Tuning an antibody against a cytochrome c domain

The target is a cytochrome c domain-containing protein from Gammaproteobacteria: MLFQLKSIKPVLLSATLLLISAPSVFADDKPYTVTNGNELDASSYAGFKLYRNFCARCHGTYGQGMVGPNLAESLKVISKDEFFNTVEHGKTGTIGSMPAWSSNAKVMKGREDIYNYLKARADGAIGEVKPKKAN

The starting binder is an antibody Fv: VH: EVQLVQSGAEVKKPGSSVKVSCKASGGIFRNLAFSWVRQAPGQGLEWMGVIYLFKDLINYAQKFQGRVTITADESTSTAYMELSSLRSEDTAVYYCARVRGYGPVPISWGQGTLVTVSS VL: NFMLTQPHSVSESPGKTVTISCTRSSGDDEFEYVQWYQQRPGSAPTTVIYEANERPSGVPDRFSGSIDSSSNSASLTISGLKTEDEADYYCQSLDVDNYNYVFGGGTKLTVL

The two are predicted to dock like this:
Amino acid sequence: MLFQLKSIKPVLLSATLLLISAPSVFADDKPYTVTNGNELDASSYAGFKLYRNFCARCHGTYGQGMVGPNLAESLKVISKDEFFNTVEHGKTGTIGSMPAWSSNAKVMKGREDIYNYLKARADGAIGEVKPKKAN
Amino acid sequence: EVQLVQSGAEVKKPGSSVKVSCKASGGIFRNLAFSWVRQAPGQGLEWMGVIYLFKDLINYAQKFQGRVTITADESTSTAYMELSSLRSEDTAVYYCARVRGYGPVPISWGQGTLVTVSS
Amino acid sequence: NFMLTQPHSVSESPGKTVTISCTRSSGDDEFEYVQWYQQRPGSAPTTVIYEANERPSGVPDRFSGSIDSSSNSASLTISGLKTEDEADYYCQSLDVDNYNYVFGGGTKLTVL
């Protein structure tokens, strides 16, 4: 039996799905703004400054890893909530541990700013360069 | 508690090399990190470099880049620092120090090794 | 790339309090990461303060550290001075851009 539902619905549905899915693939809900490859919005720049002060000695100057993991890679897969939880509670490993930051008011107040910087790194929006604050 | 015992004093001629050893006991050697710091007579402390065995990572101070080599031998639980092309100003006490797993913050120090460079 | 400047020497009487300063020459970030080492004559250094104000186990609580970020300075404070505190004291920080550990020039503490 020929399925003859050459009905317009299957063709229309296919075209509609293609059009709908294309826009959503390119959503631009980024928590950061990077201009000229090195200029950060105020939040992400504050995040970089906090990152330098507290995180860089273990995770490298720009999050690329040292004794601690490469955070530019980790944040490709770790959610914002997972990041916040790890910063607040720390993480225990075999060799040593990432300290909990729950008692550090500057880190806790600014952890979203730190996330925004590191997410810009993970997305490739800014490289291993010293950022400037955008005006 | 990790204990560090360094090799004995050495007298060297200018242009030669010295290799100082630092034997660790009381831990899992592969999990340790060692910083090297020197002190010329009557002078302050000067950082030379660090090895993180658990990451296979070595960082050298820029001043010593190209002259210093830091290595380790897991079978003997011994870290090494070799300084080449010795000059009289390399006369110093050389220390190894075990550092925490992040940041080279020494938490225990070897006894020091005097290296004298003289003609 | 920065330098750490300490007074060459300080002196004070037993039972009194002394403060040793450590001033960073430059930096465009807050000065917050500082260690302090004590070195008695003929001995290896020992860590007395790390991360600005933390004491390793076995270090008496009369040793304390503080930071004044606005003046790019750190301080080691020793209260209730004892003759055994007579030593050289070094501050140390990290140049994160070059991953270079920078020591101050040292301060000789004399307890009179």

Antibody residues carry H: or L: for the heavy or light chain, and target residues have no prefix. Numbering runs sequentially along each chain. All structures and binding changes here come from computer predictions, and none has been measured.

The site has a polar, positively charged side, with K49, R52, N53 and K106 on helices and R57 on a loop. It also offers the aromatic F54 and W101, loop backbone around A56, G60 and T61, and the hydrophobic loop residues M66, V67, I95 and M98. At the start, the light chain faces the charges, while the heavy chain covers M66, V67 and I95.

The first variant combines L:E30→P, L:Y33→F and L:E54→K, and the result is a loss in predicted binding relative to the start. Proline gives up the glutamate's salt bridge to K106 and rests against N53. Either ring at L:33 lies against R57, and L:54 makes no lasting contact before or after. L:D28 gains a salt bridge to K49, but with the swaps made together, the source of the loss is unclear.

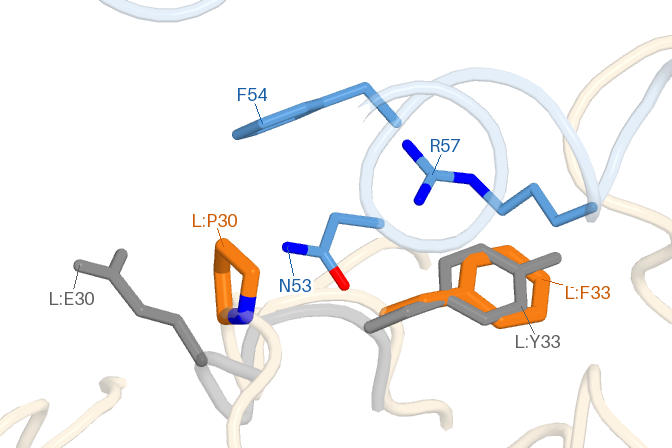
L:E30→P and L:Y33→F near N53, F54 and R57, with the old binder laid onto the new pose, old side chains in gray, new ones in orange and target residues in blue. Throughout, dashed lines are the polar contacts of just the one model drawn; the description keeps to bonds found in a majority of the models.

If H:L57→I is built into the starting design, the target is expected to find it much the same partner. Leucine and isoleucine both sit against M66, which seems content with either shape of greasy side chain. New contacts from H:P104 to R57 and L:D29 to N53 bring no clear benefit, and the swap is left behind.

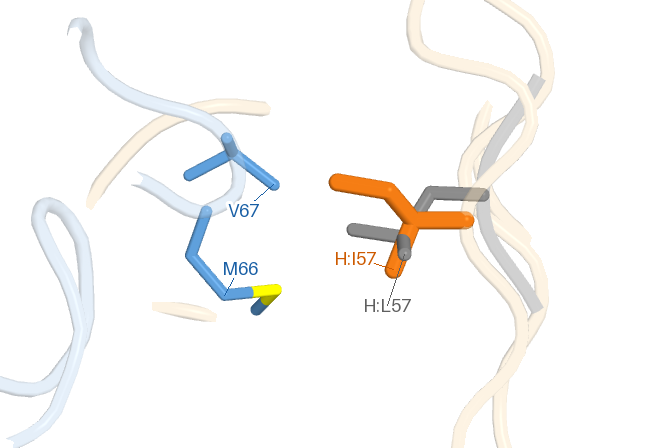
H:L57→I beside M66 and V67.

If H:G101→I is introduced, binding is predicted to stay about the same. Glycine in this CDR-H3 position only grazes V67, whereas isoleucine settles against it, and L:E32 adds packing with K106. There appears to be room for a side chain here but little reward for one, so the starting design stands.

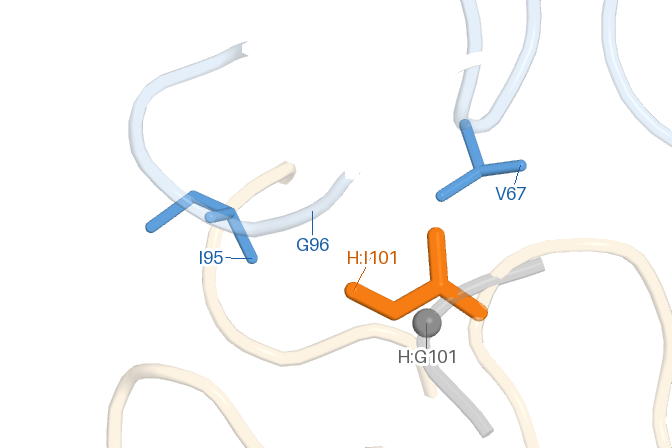
H:G101→I with V67, I95 and G96.

Predicted affinity after H:L57→V, H:Y102→V and L:D29→Y is sharply reduced. The shorter H:V57 hardly reaches M66, and H:102 exchanges a ring against C58 for a small side chain against S97. L:Y29 still touches R52 but cannot pair with its charge, a job that passes to L:D28. Thinner packing and the missing acid could both contribute.

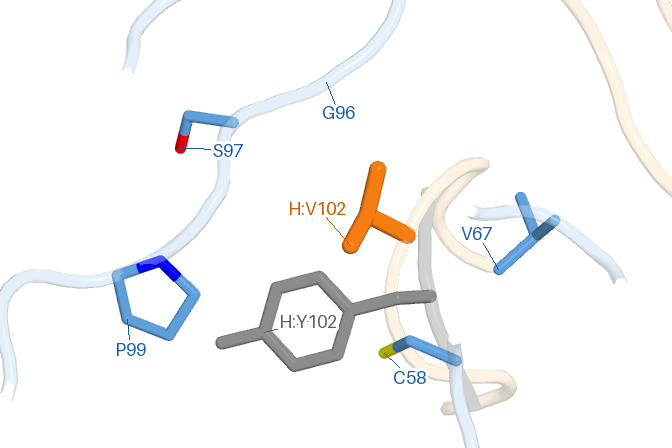
H:Y102→V among C58, V67, G96, S97 and P99.

Next comes the variant with H:F54→L, H:N59→S and L:Y33→A, whose modelled binding falls below that of the starting design. H:L54 keeps I95 but lets go of V67, serine loses the asparagine's faint touch on M66, and alanine scarcely reaches R57. Every swap shrinks a side chain, and a new salt bridge from L:E51 to R57 apparently cannot make up for the lost surface.

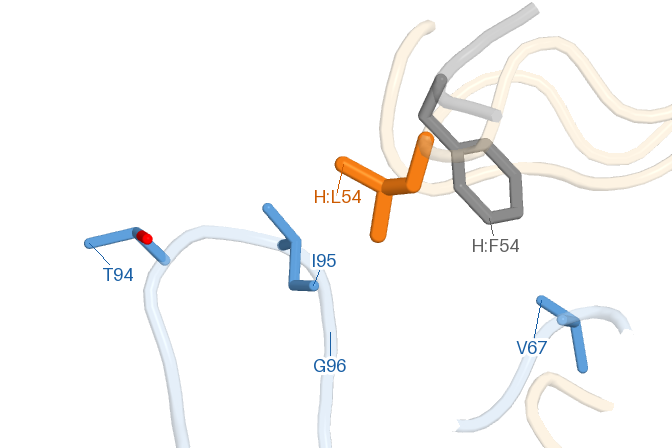
H:F54→L near V67, T94, I95 and G96.

With L:D97→W, the target is predicted to find the antibody a looser partner. The aspartate in CDR-L3 forms a salt bridge with R52, while tryptophan spreads across F48, R52, T61, Y62 and K130, and L:D28 picks up a bridge to R52. Beside these basic residues, a matching charge seems more useful than a broad neutral ring.

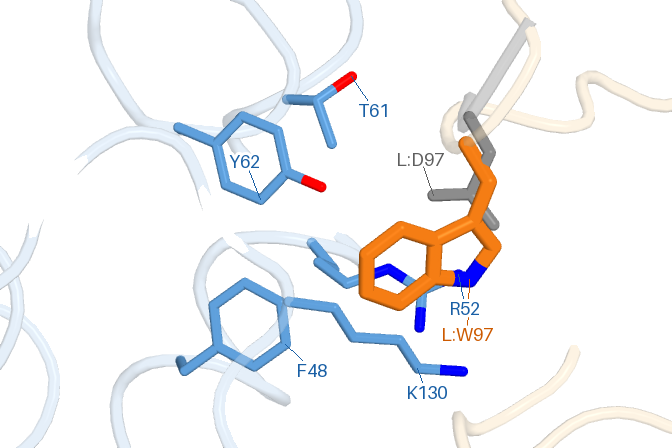
L:D97→W with F48, R52, T61, Y62 and K130.

If L:E30→K goes into the starting design, computed binding improves. The salt bridge to K106 disappears, but L:K30 makes a backbone hydrogen bond to N53, and the framework residue L:S69 now hydrogen bonds to K106. Adding a lysine near a basic surface looks unpromising, yet removing the glutamate may let CDR-L1 settle more favorably. This variant becomes the best design so far.

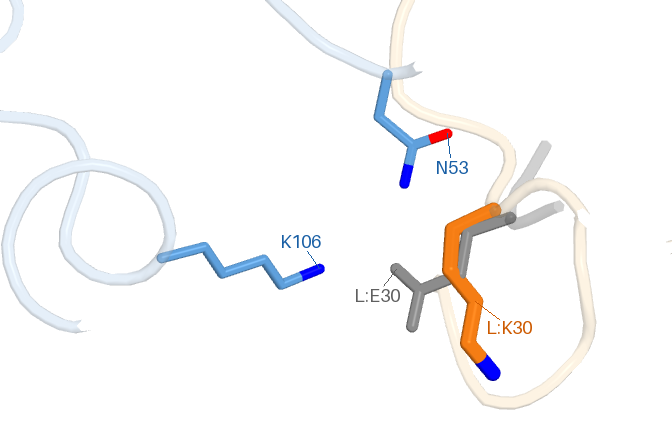
L:E30→K beside N53 and K106.

Expected affinity after a further swap there, L:K30→Q, is essentially unchanged. Neutral glutamine keeps the backbone hydrogen bond to N53, suggesting that the earlier gain owes more to loop placement or the loss of glutamate than to positive charge. The lysine stays.

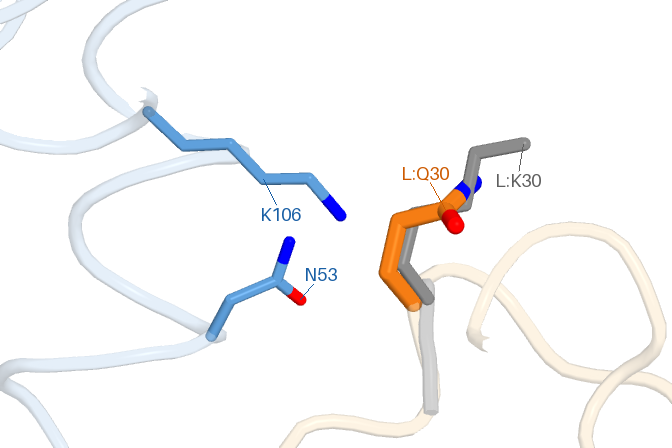
L:K30→Q beside N53 and K106.

For the variant with H:N31→I, L:D97→K and L:Y99→Q, the prediction is a large loss of binding against the best design so far. Beforehand, H:N31 touches I95 and L:D97 pairs with R52, while L:Y99 hydrogen bonds to the backbone of A56, G60 and T61 and lies against A56, R57, G60 and M66. The variant cannot be placed reliably, so its contacts are unknown. Repulsion between L:K97 and R52 is a plausible cause, as is losing the tyrosine.

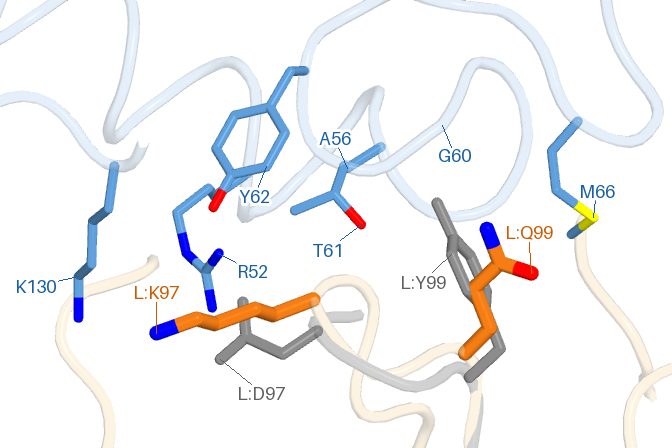
L:Y99→Q and L:D97→K laid onto the earlier design's pose, near R52, A56, G60, T61 and M66.

Given H:Y102→S, L:V96→Y and L:Y99→E, the antibody is expected to be a far looser partner. In the best design so far, H:Y102 covers V67, G96 and S97, and L:V96 fits against A56 and R57 with a backbone hydrogen bond to T61. The new binding arrangement is too uncertain to read. Crowding at L:96 or the removal of either original tyrosine could be responsible.

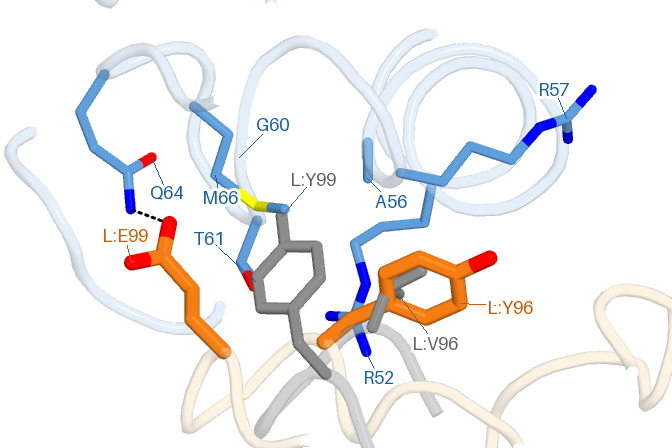
L:V96→Y and L:Y99→E near R52, A56, R57, T61 and M66.

If L:Y99→V is introduced alone, modelled binding weakens greatly. Valine holds none of the tyrosine's contacts, and L:V96 loses its packing against R57 too. Tyrosine probably suits this spot because its ring spans the gap to the target loop while its hydroxyl can bond to exposed backbone. Valine has neither the reach nor the polar tip.

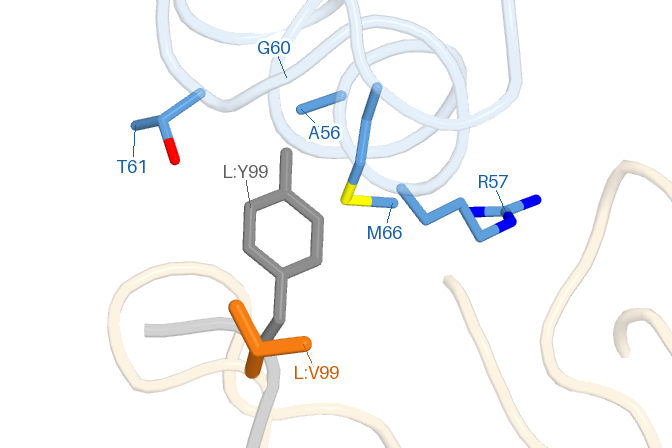
L:Y99→V with A56, R57, G60, T61 and M66.

Predicted affinity after H:L57→I, H:Y102→F and L:Y33→F is improved. H:I57 stays on M66, and the H:102 ring moves from V67, G96 and S97 to S97 and M98. L:F33 keeps R57 and adds F54 and W101, while L:E51 gains a salt bridge to R57. Shedding their hydroxyls may help the rings nestle among hydrophobic neighbors. H:L57→I makes little difference alone in the starting design, which hints at the phenylalanines, though neither is tested separately. All three swaps join L:K30 in the best design so far.

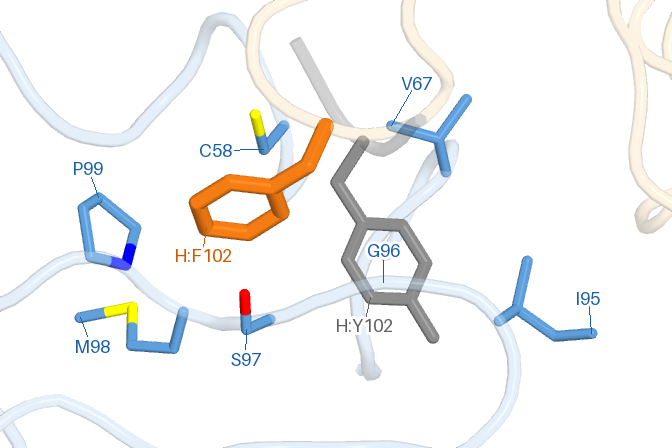
H:Y102→F among C58, V67, G96, S97 and M98.

The variant carrying H:G101→V, H:P104→L and L:L94→F shows a loss in computed binding relative to that design. H:101 still only brushes V67, H:L104 loses the proline's light touch on R57 and C58, and L:94 remains against R57. Elsewhere, L:V96 gains packing with T61 and L:D97 a salt bridge to K130, but H:N31 leaves I95, L:K30 leaves N53 and L:F33 leaves F54. Such scattered changes suggest that the antibody shifts on the target.

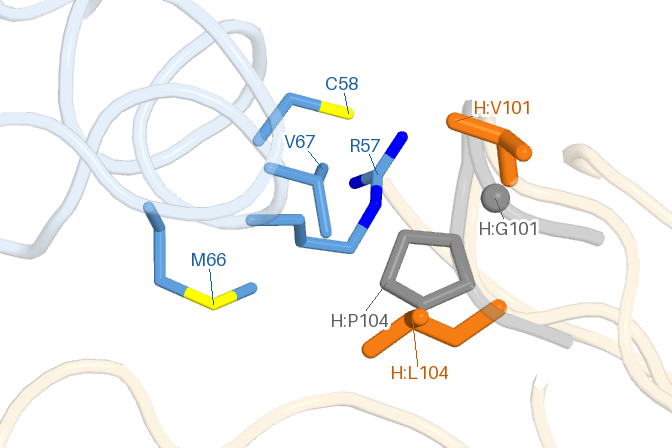
H:P104→L and H:G101→V near R57, C58, M66 and V67.

If L:D28→E is engineered in, the target is predicted to find it a roughly equal partner. The aspartate's backbone hydrogen bond to K49 gives way to a salt bridge between the longer glutamate and K130. The trade looks even, and aspartate is kept.

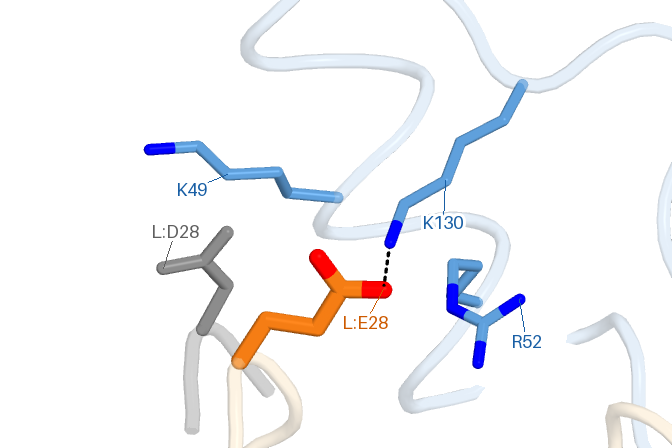
L:D28→E with K49, R52 and K130.

If L:L94→F is introduced by itself, binding is expected to weaken sharply. Like leucine, the ring meets R57, and the extra contacts with T61 and K130 return. In the heavy chain, however, H:N31 loses I95, H:Y52 loses M66 and H:F54 loses V67. The bulkier residue may act as a wedge, tipping the antibody away from contacts elsewhere.

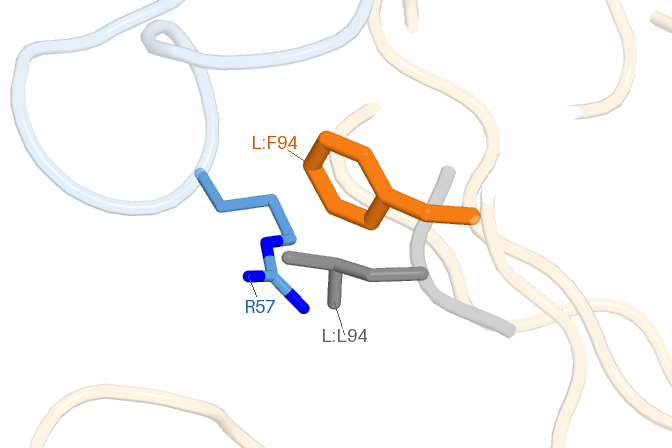
L:L94→F beside R57.

Modelled affinity after L:D28→E, L:L94→F and L:Y101→F is greatly reduced. L:E28 keeps the backbone bond to K49 and bridges to R52 and K130, L:F94 stays on R57, and neither ring at L:101 holds a target contact. L:V96 and L:D97 again add contacts with T61 and K130, but L:D29 loses its packing with R52, L:K30 its bond to N53 and L:F33 its contact with F54. L:F94 is the likeliest cause, given its effect alone.

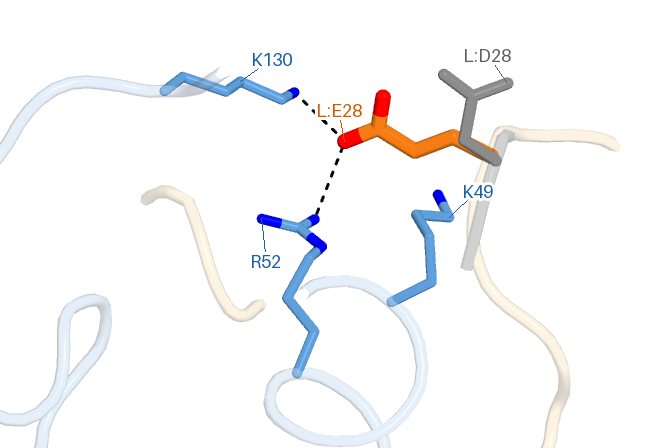
L:D28→E in this combination, with K49, R52 and K130.

The best design overall carries H:L57→I, H:Y102→F, L:E30→K and L:Y33→F. It is predicted to bind far better than the start, with a confidently modelled interface.

Its sequence is: VH: EVQLVQSGAEVKKPGSSVKVSCKASGGIFRNLAFSWVRQAPGQGLEWMGVIYLFKDIINYAQKFQGRVTITADESTSTAYMELSSLRSEDTAVYYCARVRGFGPVPISWGQGTLVTVSS VL: NFMLTQPHSVSESPGKTVTISCTRSSGDDKFEFVQWYQQRPGSAPTTVIYEANERPSGVPDRFSGSIDSSSNSASLTISGLKTEDEADYYCQSLDVDNYNYVFGGGTKLTVL

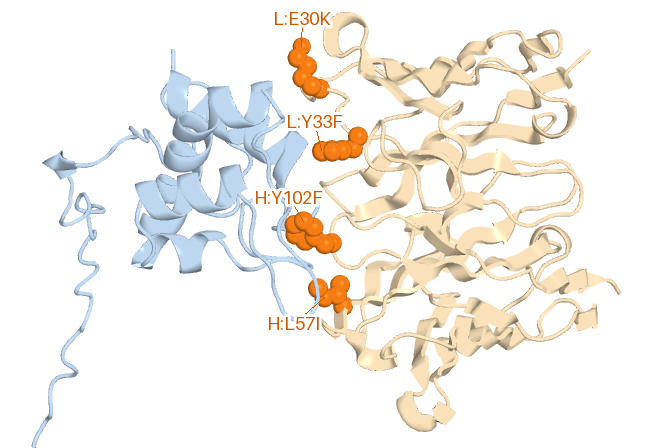
The whole final complex, with the target in pale blue, the binder in pale orange and side chains that differ from the start as orange spheres.

Against this target, the predictions favor a CDR-L3 that closely fits the loop from A56 to T61, with tyrosine at L:99 to bond with its backbone and leucine at L:94 against R57. The compact L:V96 sits alongside them. R52 is best met by acids, most clearly L:D97 and probably L:D29, while L:E32 pairs with K106 and L:E51 with R57. At L:30, lysine or glutamine with a backbone bond to N53 is preferred to glutamate.

On the hydrophobic surfaces, the predictions favor leucine or isoleucine at H:57 against M66. They also point to phenylalanine at H:54 over V67 and I95, at H:102 by M98, and at L:33 by F54 and W101, though that evidence comes from combined swaps. They argue against shortening L:Y99, enlarging L:L94, trading the charge of L:D97 for bulk, or trimming several packing residues at once.